Mutating a minibinder against a plant sugar transferase

The target is a nucleotide-diphospho-sugar transferase from asterids, possibly a single domain of it.

Target sequence: MYRDELETALDGASMANKTVIITIVNRAYTEGDKPMLDIFLDGFWLGENTRQLTNHLLVVAVDQTAFERCRFLRLHCYWLKTEGKDFANEKTFMSKDFIKMMWKRTHFLGDVLRRGYNFVFTVSQF

Starting binder sequence: PPRRELPPLPLLVYVVRPEVEDGEPIPRVELYHIIRRFDDGSVDARTAEVRARRSPDPEEGTRRLEDAMTEAERLVAEGGPLVQIPAAN

Every structure and outcome here comes from computation, and none from experiment.

1. Are P18R, E59V and M69D together predicted to harm or help the complex? They harm it greatly, and the starting design remains the current lead. In that design, binder Pro18 on the first strand rests on target Asn118, while Glu59 and Met69 on the first helix meet target Trp103 and the Leu109/Phe121 pair, respectively. The mutant cannot be placed on the target with confidence. A charged aspartate beside greasy leucine and phenylalanine is a plausible cause, but the three mutations cannot be judged separately.

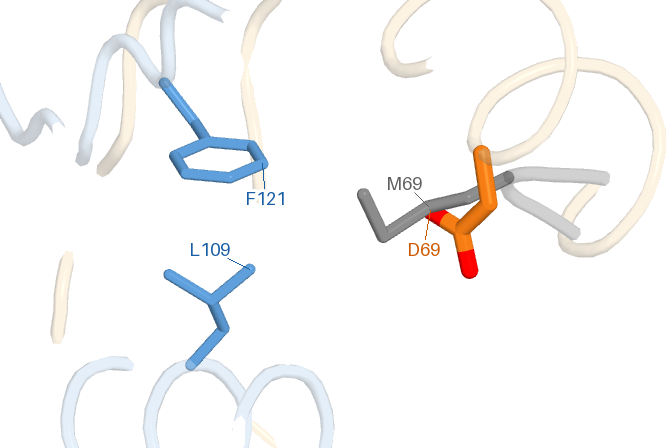
M69D laid onto the earlier design's pose near target Leu109 and Phe121, with the old side chain gray, the new one orange and the target's residues blue. Each close-up shows one of several predicted models, with close polar atoms joined by dashes; the text counts only contacts that most of the models share.

2. Does T62V strengthen the binder's modelled hold on the target? No, the hold weakens. Thr62, in the binder's first helix, sits against target Trp103, Thr106 and His107, and with valine there no reliable pose emerges. Valine has nearly the shape of threonine but carries a methyl in place of the hydroxyl, which suggests that this partly polar site favors the hydroxyl.

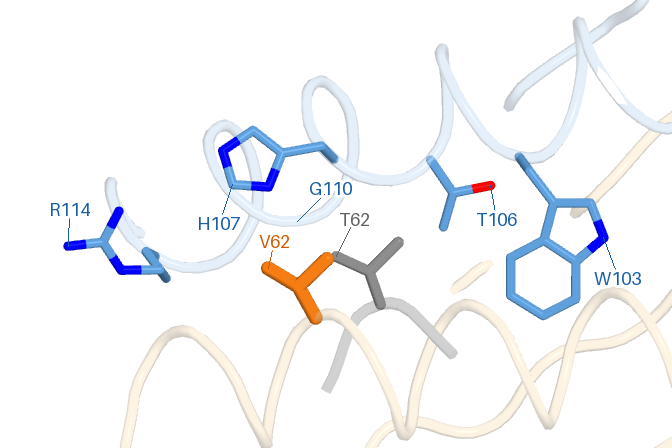
T62V beside target Trp103, Thr106, His107, Gly110 and Arg114.

3. What do P1G, L9N and E66W together mean for predicted binding? Binding is enhanced, and this mutant becomes the current lead. Binder position 1 makes no lasting contact as either residue. In the same loop, Leu9 only grazes target Ile39, and Asn9 grazes Ser124 and Phe126 as well. On the helix, Glu66 meets only target Thr106, whereas Trp66 also lies against Met102 and Trp103. A broad ring covering nonpolar surface is an appealing explanation, though the gain belongs to all three mutations jointly.

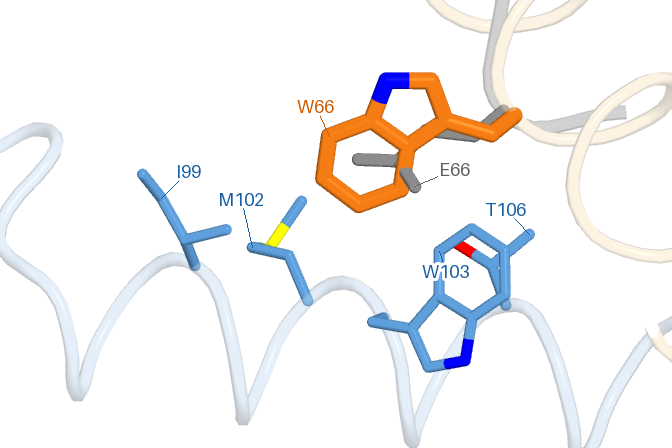
E66W with target Ile99, Met102, Trp103 and Thr106.

4. Does P58Y improve predicted binding? No, it makes binding worse. Pro58 in the binder's first helix leans on target Arg114. Tyrosine keeps that contact, adds packing against His107 and forms hydrogen bonds to His107 and Asp111, so the contacts do not account for the decline. Proline's rigid ring may help shape this part of the helix, and extra contacts need not make up for losing it.

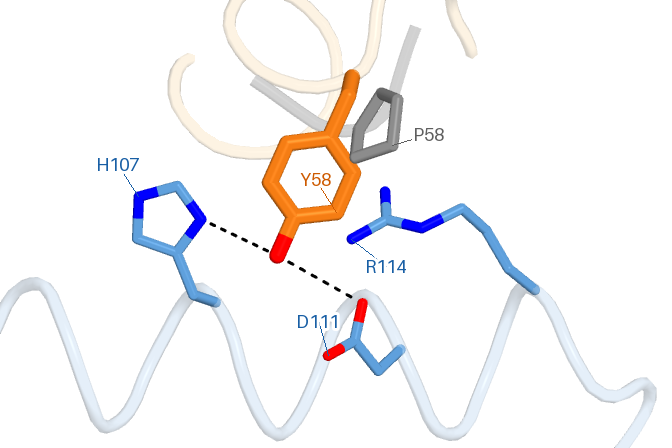
P58Y near target His107, Asp111 and Arg114.

5. True or false: N9Q is expected to cost the binder some of its binding? False; binding is retained at about the same level, and the current lead stands. The binder's loop residue Asn9 brushes target Ile39, Ser124 and Phe126, while glutamine, the same amide on a longer stalk, settles against Ile39. Trading light touches for a firmer one appears to be an even exchange.

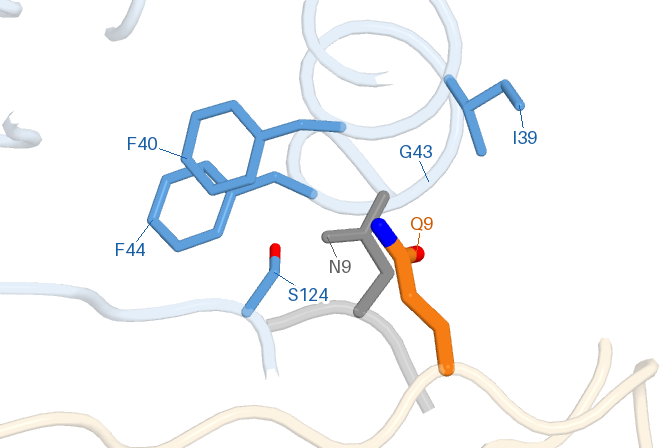
N9Q, with the old binder laid onto the new pose, near target Ile39, Phe40 and Ser124.

6. In the model, is the combination of P8F, N9P and R54L harmful or helpful? Neither; it is roughly neutral and is not carried forward. All three sit in binder loops. Phe8 reaches target Gly43, where Pro8 had no stable contact, and Pro9 nestles against Ile39 and Phe126, which Asn9 only skimmed. Leu54 packs against target Leu113, replacing the faint contact of Arg54 with Leu113 and Arg114, and binder Leu11 picks up target Ser124. The added packing brings no net benefit, although opposing effects could be cancelling.

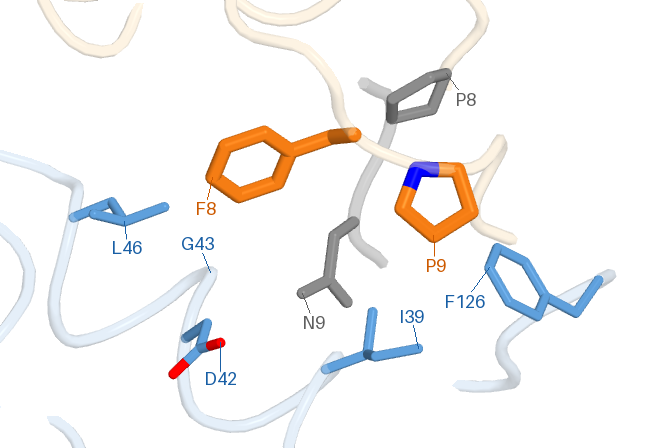
N9P and P8F, with the old binder laid onto the new pose, near target Ile39, Gly43 and Phe126.

7. Are L12K, R37T and R63E together predicted to tighten the binder's grip? No, it loosens. Leu12 in the binder's first strand pairs backbone to backbone with target Val123, while Lys12 makes a backbone hydrogen bond to Thr122 instead. On the second strand, Thr37 meets target Met36, where Arg37 had no regular partner. Helix position 63 stays against target Trp103 despite its reversed charge. Binder Leu11 and Pro18 gain contacts with target Leu37 and Leu113, respectively. Disturbed strand pairing may be the cost, but no mutation is tested alone.

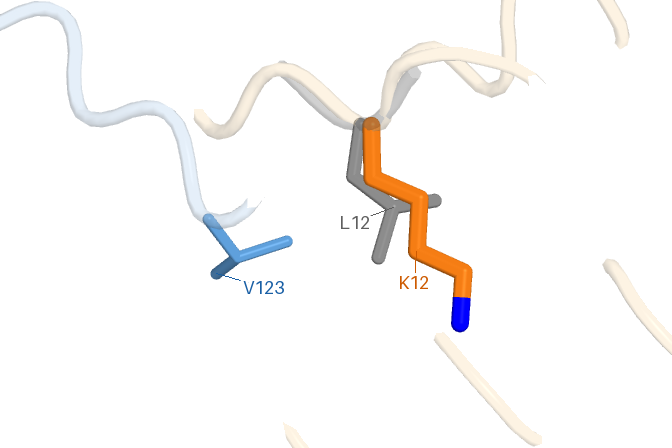
L12K, with the old binder laid onto the new pose, next to target Val123.

8. What is the computed consequence of E59D? Binding is reduced. Glu59 in the binder's first helix makes only glancing contact with target Trp103 in the current lead. Aspartate brushes both Trp103 and His107, and the binder's pose shifts. The charge is unchanged, so the shorter side chain, which holds that charge nearer the backbone and is less suited to a helix, may be responsible.

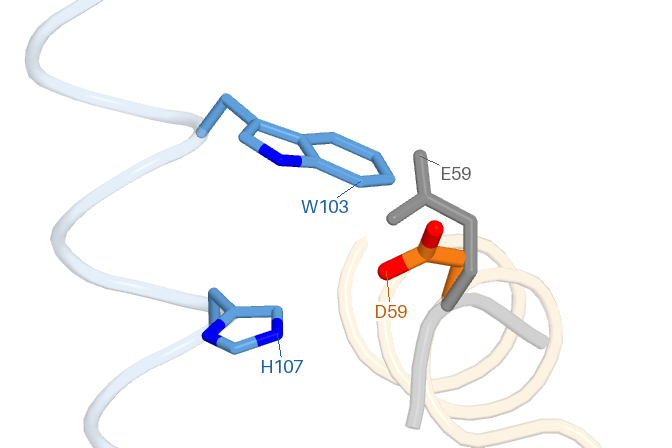
E59D beside target Trp103 and His107.

9. Is R37D expected to improve binding? No, it makes binding much worse. Arg37, on the binder's second strand, has no persistent contact with the target, yet the aspartate mutant has no trustworthy pose. Lost contacts cannot explain this. The arginine may support the binder's fold or charge balance, which would also fit the decline of the mutant containing R37T.

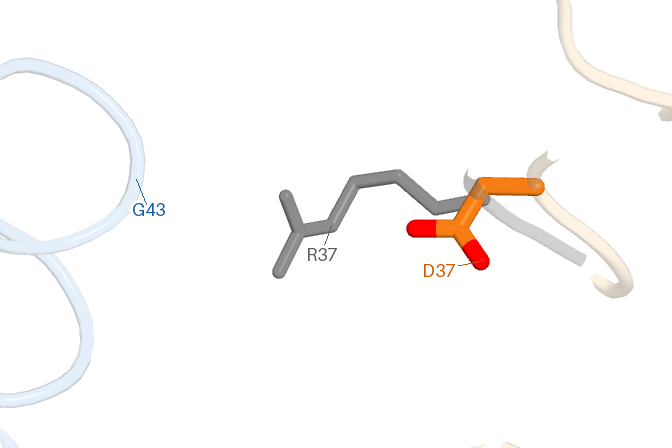
R37D near target Gly43.

10. True or false: R54K is predicted to give up some binding? False; it gains binding and becomes the current lead, keeping P1G, L9N and E66W. Arg54, in a binder loop, skims target Leu113 and Arg114, whereas Lys54 has no steady partner. Meanwhile Leu65 on the binder's helix gains a contact with target Leu113. One reading is that lysine keeps the positive charge while its slimmer tip lets the helix settle. Merely removing arginine may not suffice, since the mutant containing R54L is neutral.

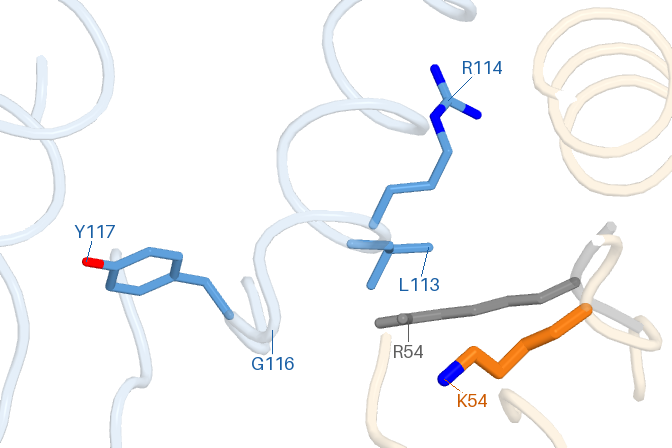
R54K near target Leu113, Arg114, Gly116 and Tyr117.

11. Is M69L harmful or helpful to the modelled complex? Harmful. From the binder's helix, Met69 reaches target Leu109 and Phe121, while leucine loses both and only grazes Thr106. Elsewhere, binder Asn9 and Pro10 let go of target Phe40, and Asn9 loses a hydrogen bond to Ser124. Binder Pro10, Leu11 and Pro27 gain contacts with target Gln125, Ser124 and Leu113, respectively, without making up the difference. This patch seems to need methionine's flexible reach as well as its greasiness, and the aspartate of the first mutant offers neither.

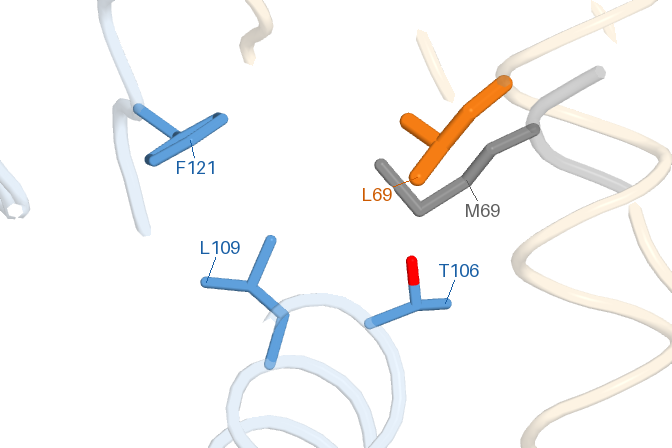
M69L with target Thr106, Leu109 and Phe121.

12. Do A48V, T62A and W66F together strengthen predicted binding? No, binding gets far weaker. Position 48, on the binder's third strand, has no lasting target contact either way. In the current lead, Thr62 lies against target Trp103, Thr106 and His107 and hydrogen bonds to His107; alanine keeps only the packing on His107. Phe66 touches the same target residues as Trp66, with a smaller ring. Binder Pro18 loses target Asn118 and Pro58 its backbone hydrogen bond to Arg114, although Pro27 gains Leu113 and Glu59 bonds to His107. The loss echoes T62V, which also removes the hydroxyl, but the other mutations may contribute.

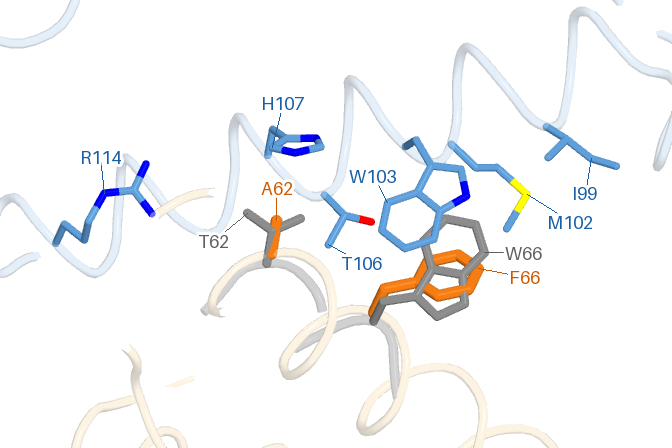
W66F and T62A with target Met102, Trp103, Thr106 and His107.

13. How does P18Q affect modelled binding? It enhances binding, and the mutation joins the current lead. Pro18, in the binder's first strand, simply rests on target Asn118. Glutamine packs against target Leu113, hydrogen bonds to that residue's backbone and makes a backbone hydrogen bond to Asn118. Proline cannot donate a hydrogen bond, so a flexible, uncharged amide probably suits these exposed polar groups better. Arginine here appears only alongside two other mutations, so its own effect is unknown.

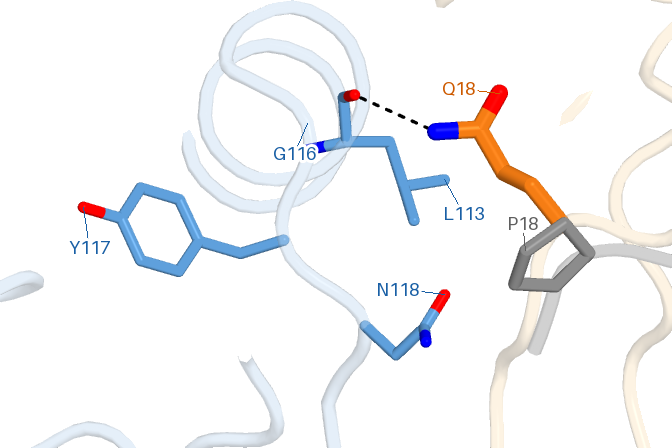
P18Q near target Leu113, Gly116, Tyr117 and Asn118.

14. Does V16G improve computed binding? No, it makes binding worse. Val16 in the binder's first strand pairs with the backbone of target Phe119 and packs against Leu113 and Phe119. Glycine keeps the pairing but has no side chain to pack. Further along, binder Asn9, Pro10 and Leu11 lose their links to target Ser124, Thr122 and Val123, respectively, while Pro10 and Leu12 take up target Gln125 and Thr62 bonds to His107. Valine probably both covers the nonpolar patch and keeps the strand extended.

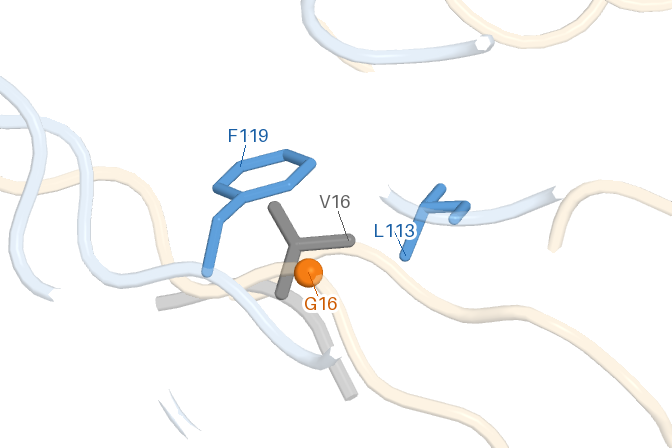
V16G beside target Leu113 and Phe119.

15. True or false: R17T would, by prediction, cost some binding? False; binding is essentially retained, and the current lead is unchanged. Position 17 in the binder's first strand lies against target Asn118 as either arginine or threonine. That contact apparently needs neither a long side chain nor a positive charge.

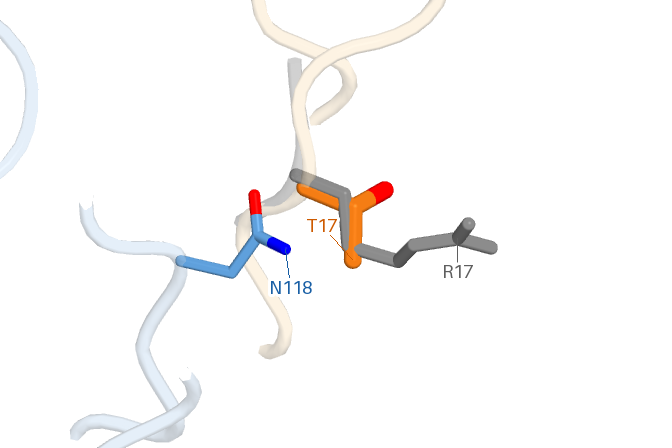
R17T next to target Asn118.

16. Is L65H expected to harm or help the complex? It harms it badly. Leu65 in the binder's helix fits against target Thr106, Leu109 and Leu113, and histidine keeps the leucines but loses Thr106. As with V16G, binder Asn9, Pro10 and Leu11 lose their links to target Ser124, Thr122 and Val123, although Leu11 now touches Ser124. A flat, polar ring is likely a poor match for this greasy spot, and the misfit seems to spread to the strand.

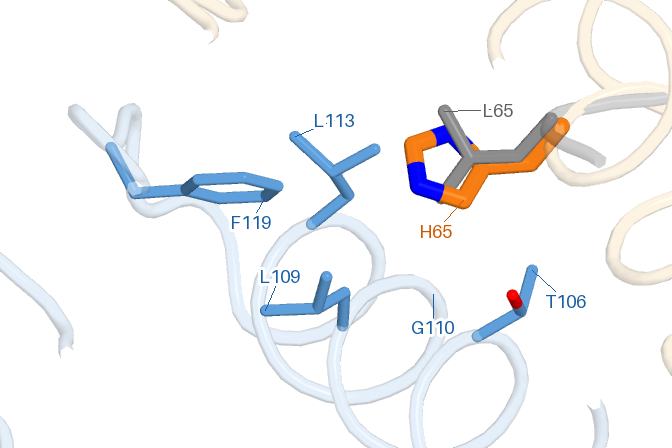
L65H among target Thr106, Leu109, Leu113 and Phe119.

17. Does P10V strengthen the binder's predicted hold? No, the hold stays roughly where it was, and the mutation is not kept. At this binder loop position, proline and valine both sit against target Phe40 and Thr122. Binder Asn9 trades its hydrogen bond to target Ser124 for contact with Phe126, and Leu12 gains packing on Val123. Either compact nonpolar side chain appears to serve.

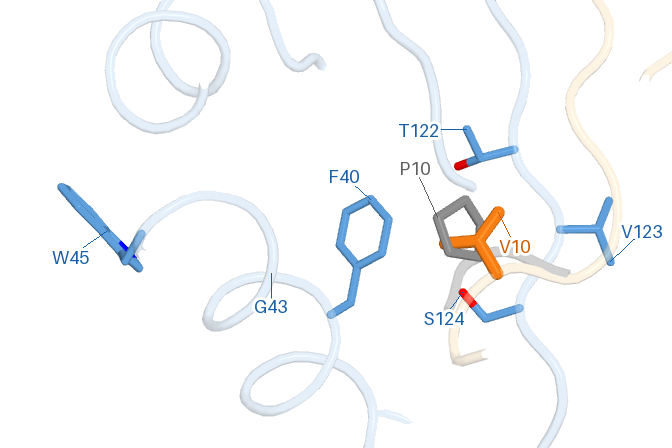
P10V near target Phe40, Thr122, Val123 and Ser124.

18. What is the predicted effect of Y14E? Binding is sharply reduced. Tyr14, in the binder's first strand, pairs with the backbone of target Phe121 and also packs against that residue. With glutamate, the model finds no convincing arrangement of the complex. The likely reason is that an aromatic contact gives way to a negative charge on a nonpolar surface, where shedding water is costly.

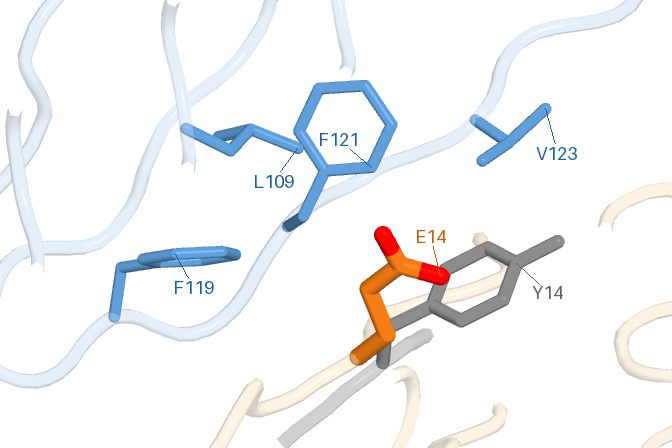
Y14E with target Leu109, Phe119, Phe121 and Val123.

19. Does A88L improve modelled binding? No, it is roughly neutral, and the current lead stays. Ala88, in the loop at the binder's far end, only just reaches target Glu48, and leucine makes no steady contact. A larger nonpolar side chain seems to have nothing to hold here.

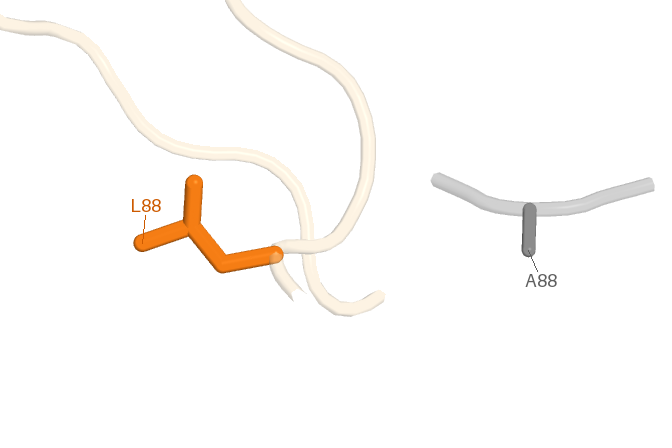
A88L, with the old binder laid onto the new pose and no target residue close enough to be drawn.

The best design overall carries P1G, L9N, R54K, E66W and P18Q. It is predicted to bind far better than the starting design, and its interface is modelled with confidence.

Final binder sequence: GPRRELPPNPLLVYVVRQEVEDGEPIPRVELYHIIRRFDDGSVDARTAEVRARKSPDPEEGTRRLWDAMTEAERLVAEGGPLVQIPAAN

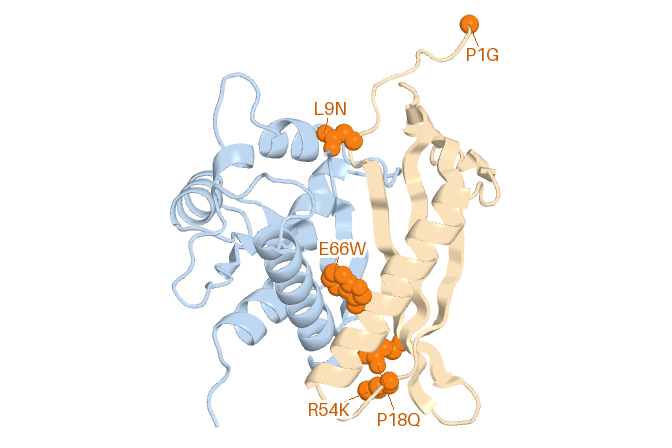
The whole final complex, with the target pale blue, the binder pale orange and the side chains that differ from the start as orange spheres.

The predictions favor a binder that pairs a strand with the target's strand from Phe119 to Val123 and lays a helix across Met102 to Arg114. On the binder's strand, they favor aromatic Tyr14 against target Phe121, nonpolar Val16 against Leu113 and Phe119, and the amide of Gln18 bonding to the backbone of Leu113. On the binder's helix, they favor small, hydroxyl-bearing Thr62 by target His107, aliphatic Leu65 on Leu109 and Leu113, and long, flexible Met69 reaching Leu109 and Phe121. Trp66 covers target Met102 and Trp103, though its benefit is seen only in combination. At the edges, binder Pro58, Glu59, Arg37 and Lys54 are worth keeping even where contact is slight, while positions 9, 10, 17 and 88 tolerate the alternatives tried.

The predictions disfavor charged or polar side chains on the target's leucine and phenylalanine patch, glycine in the paired strand, loss of the hydroxyl at binder position 62 and aspartate at binder position 37 or 59. They also give no reward for extra contacts alone, since several mutants gain contacts with the target and fare no better.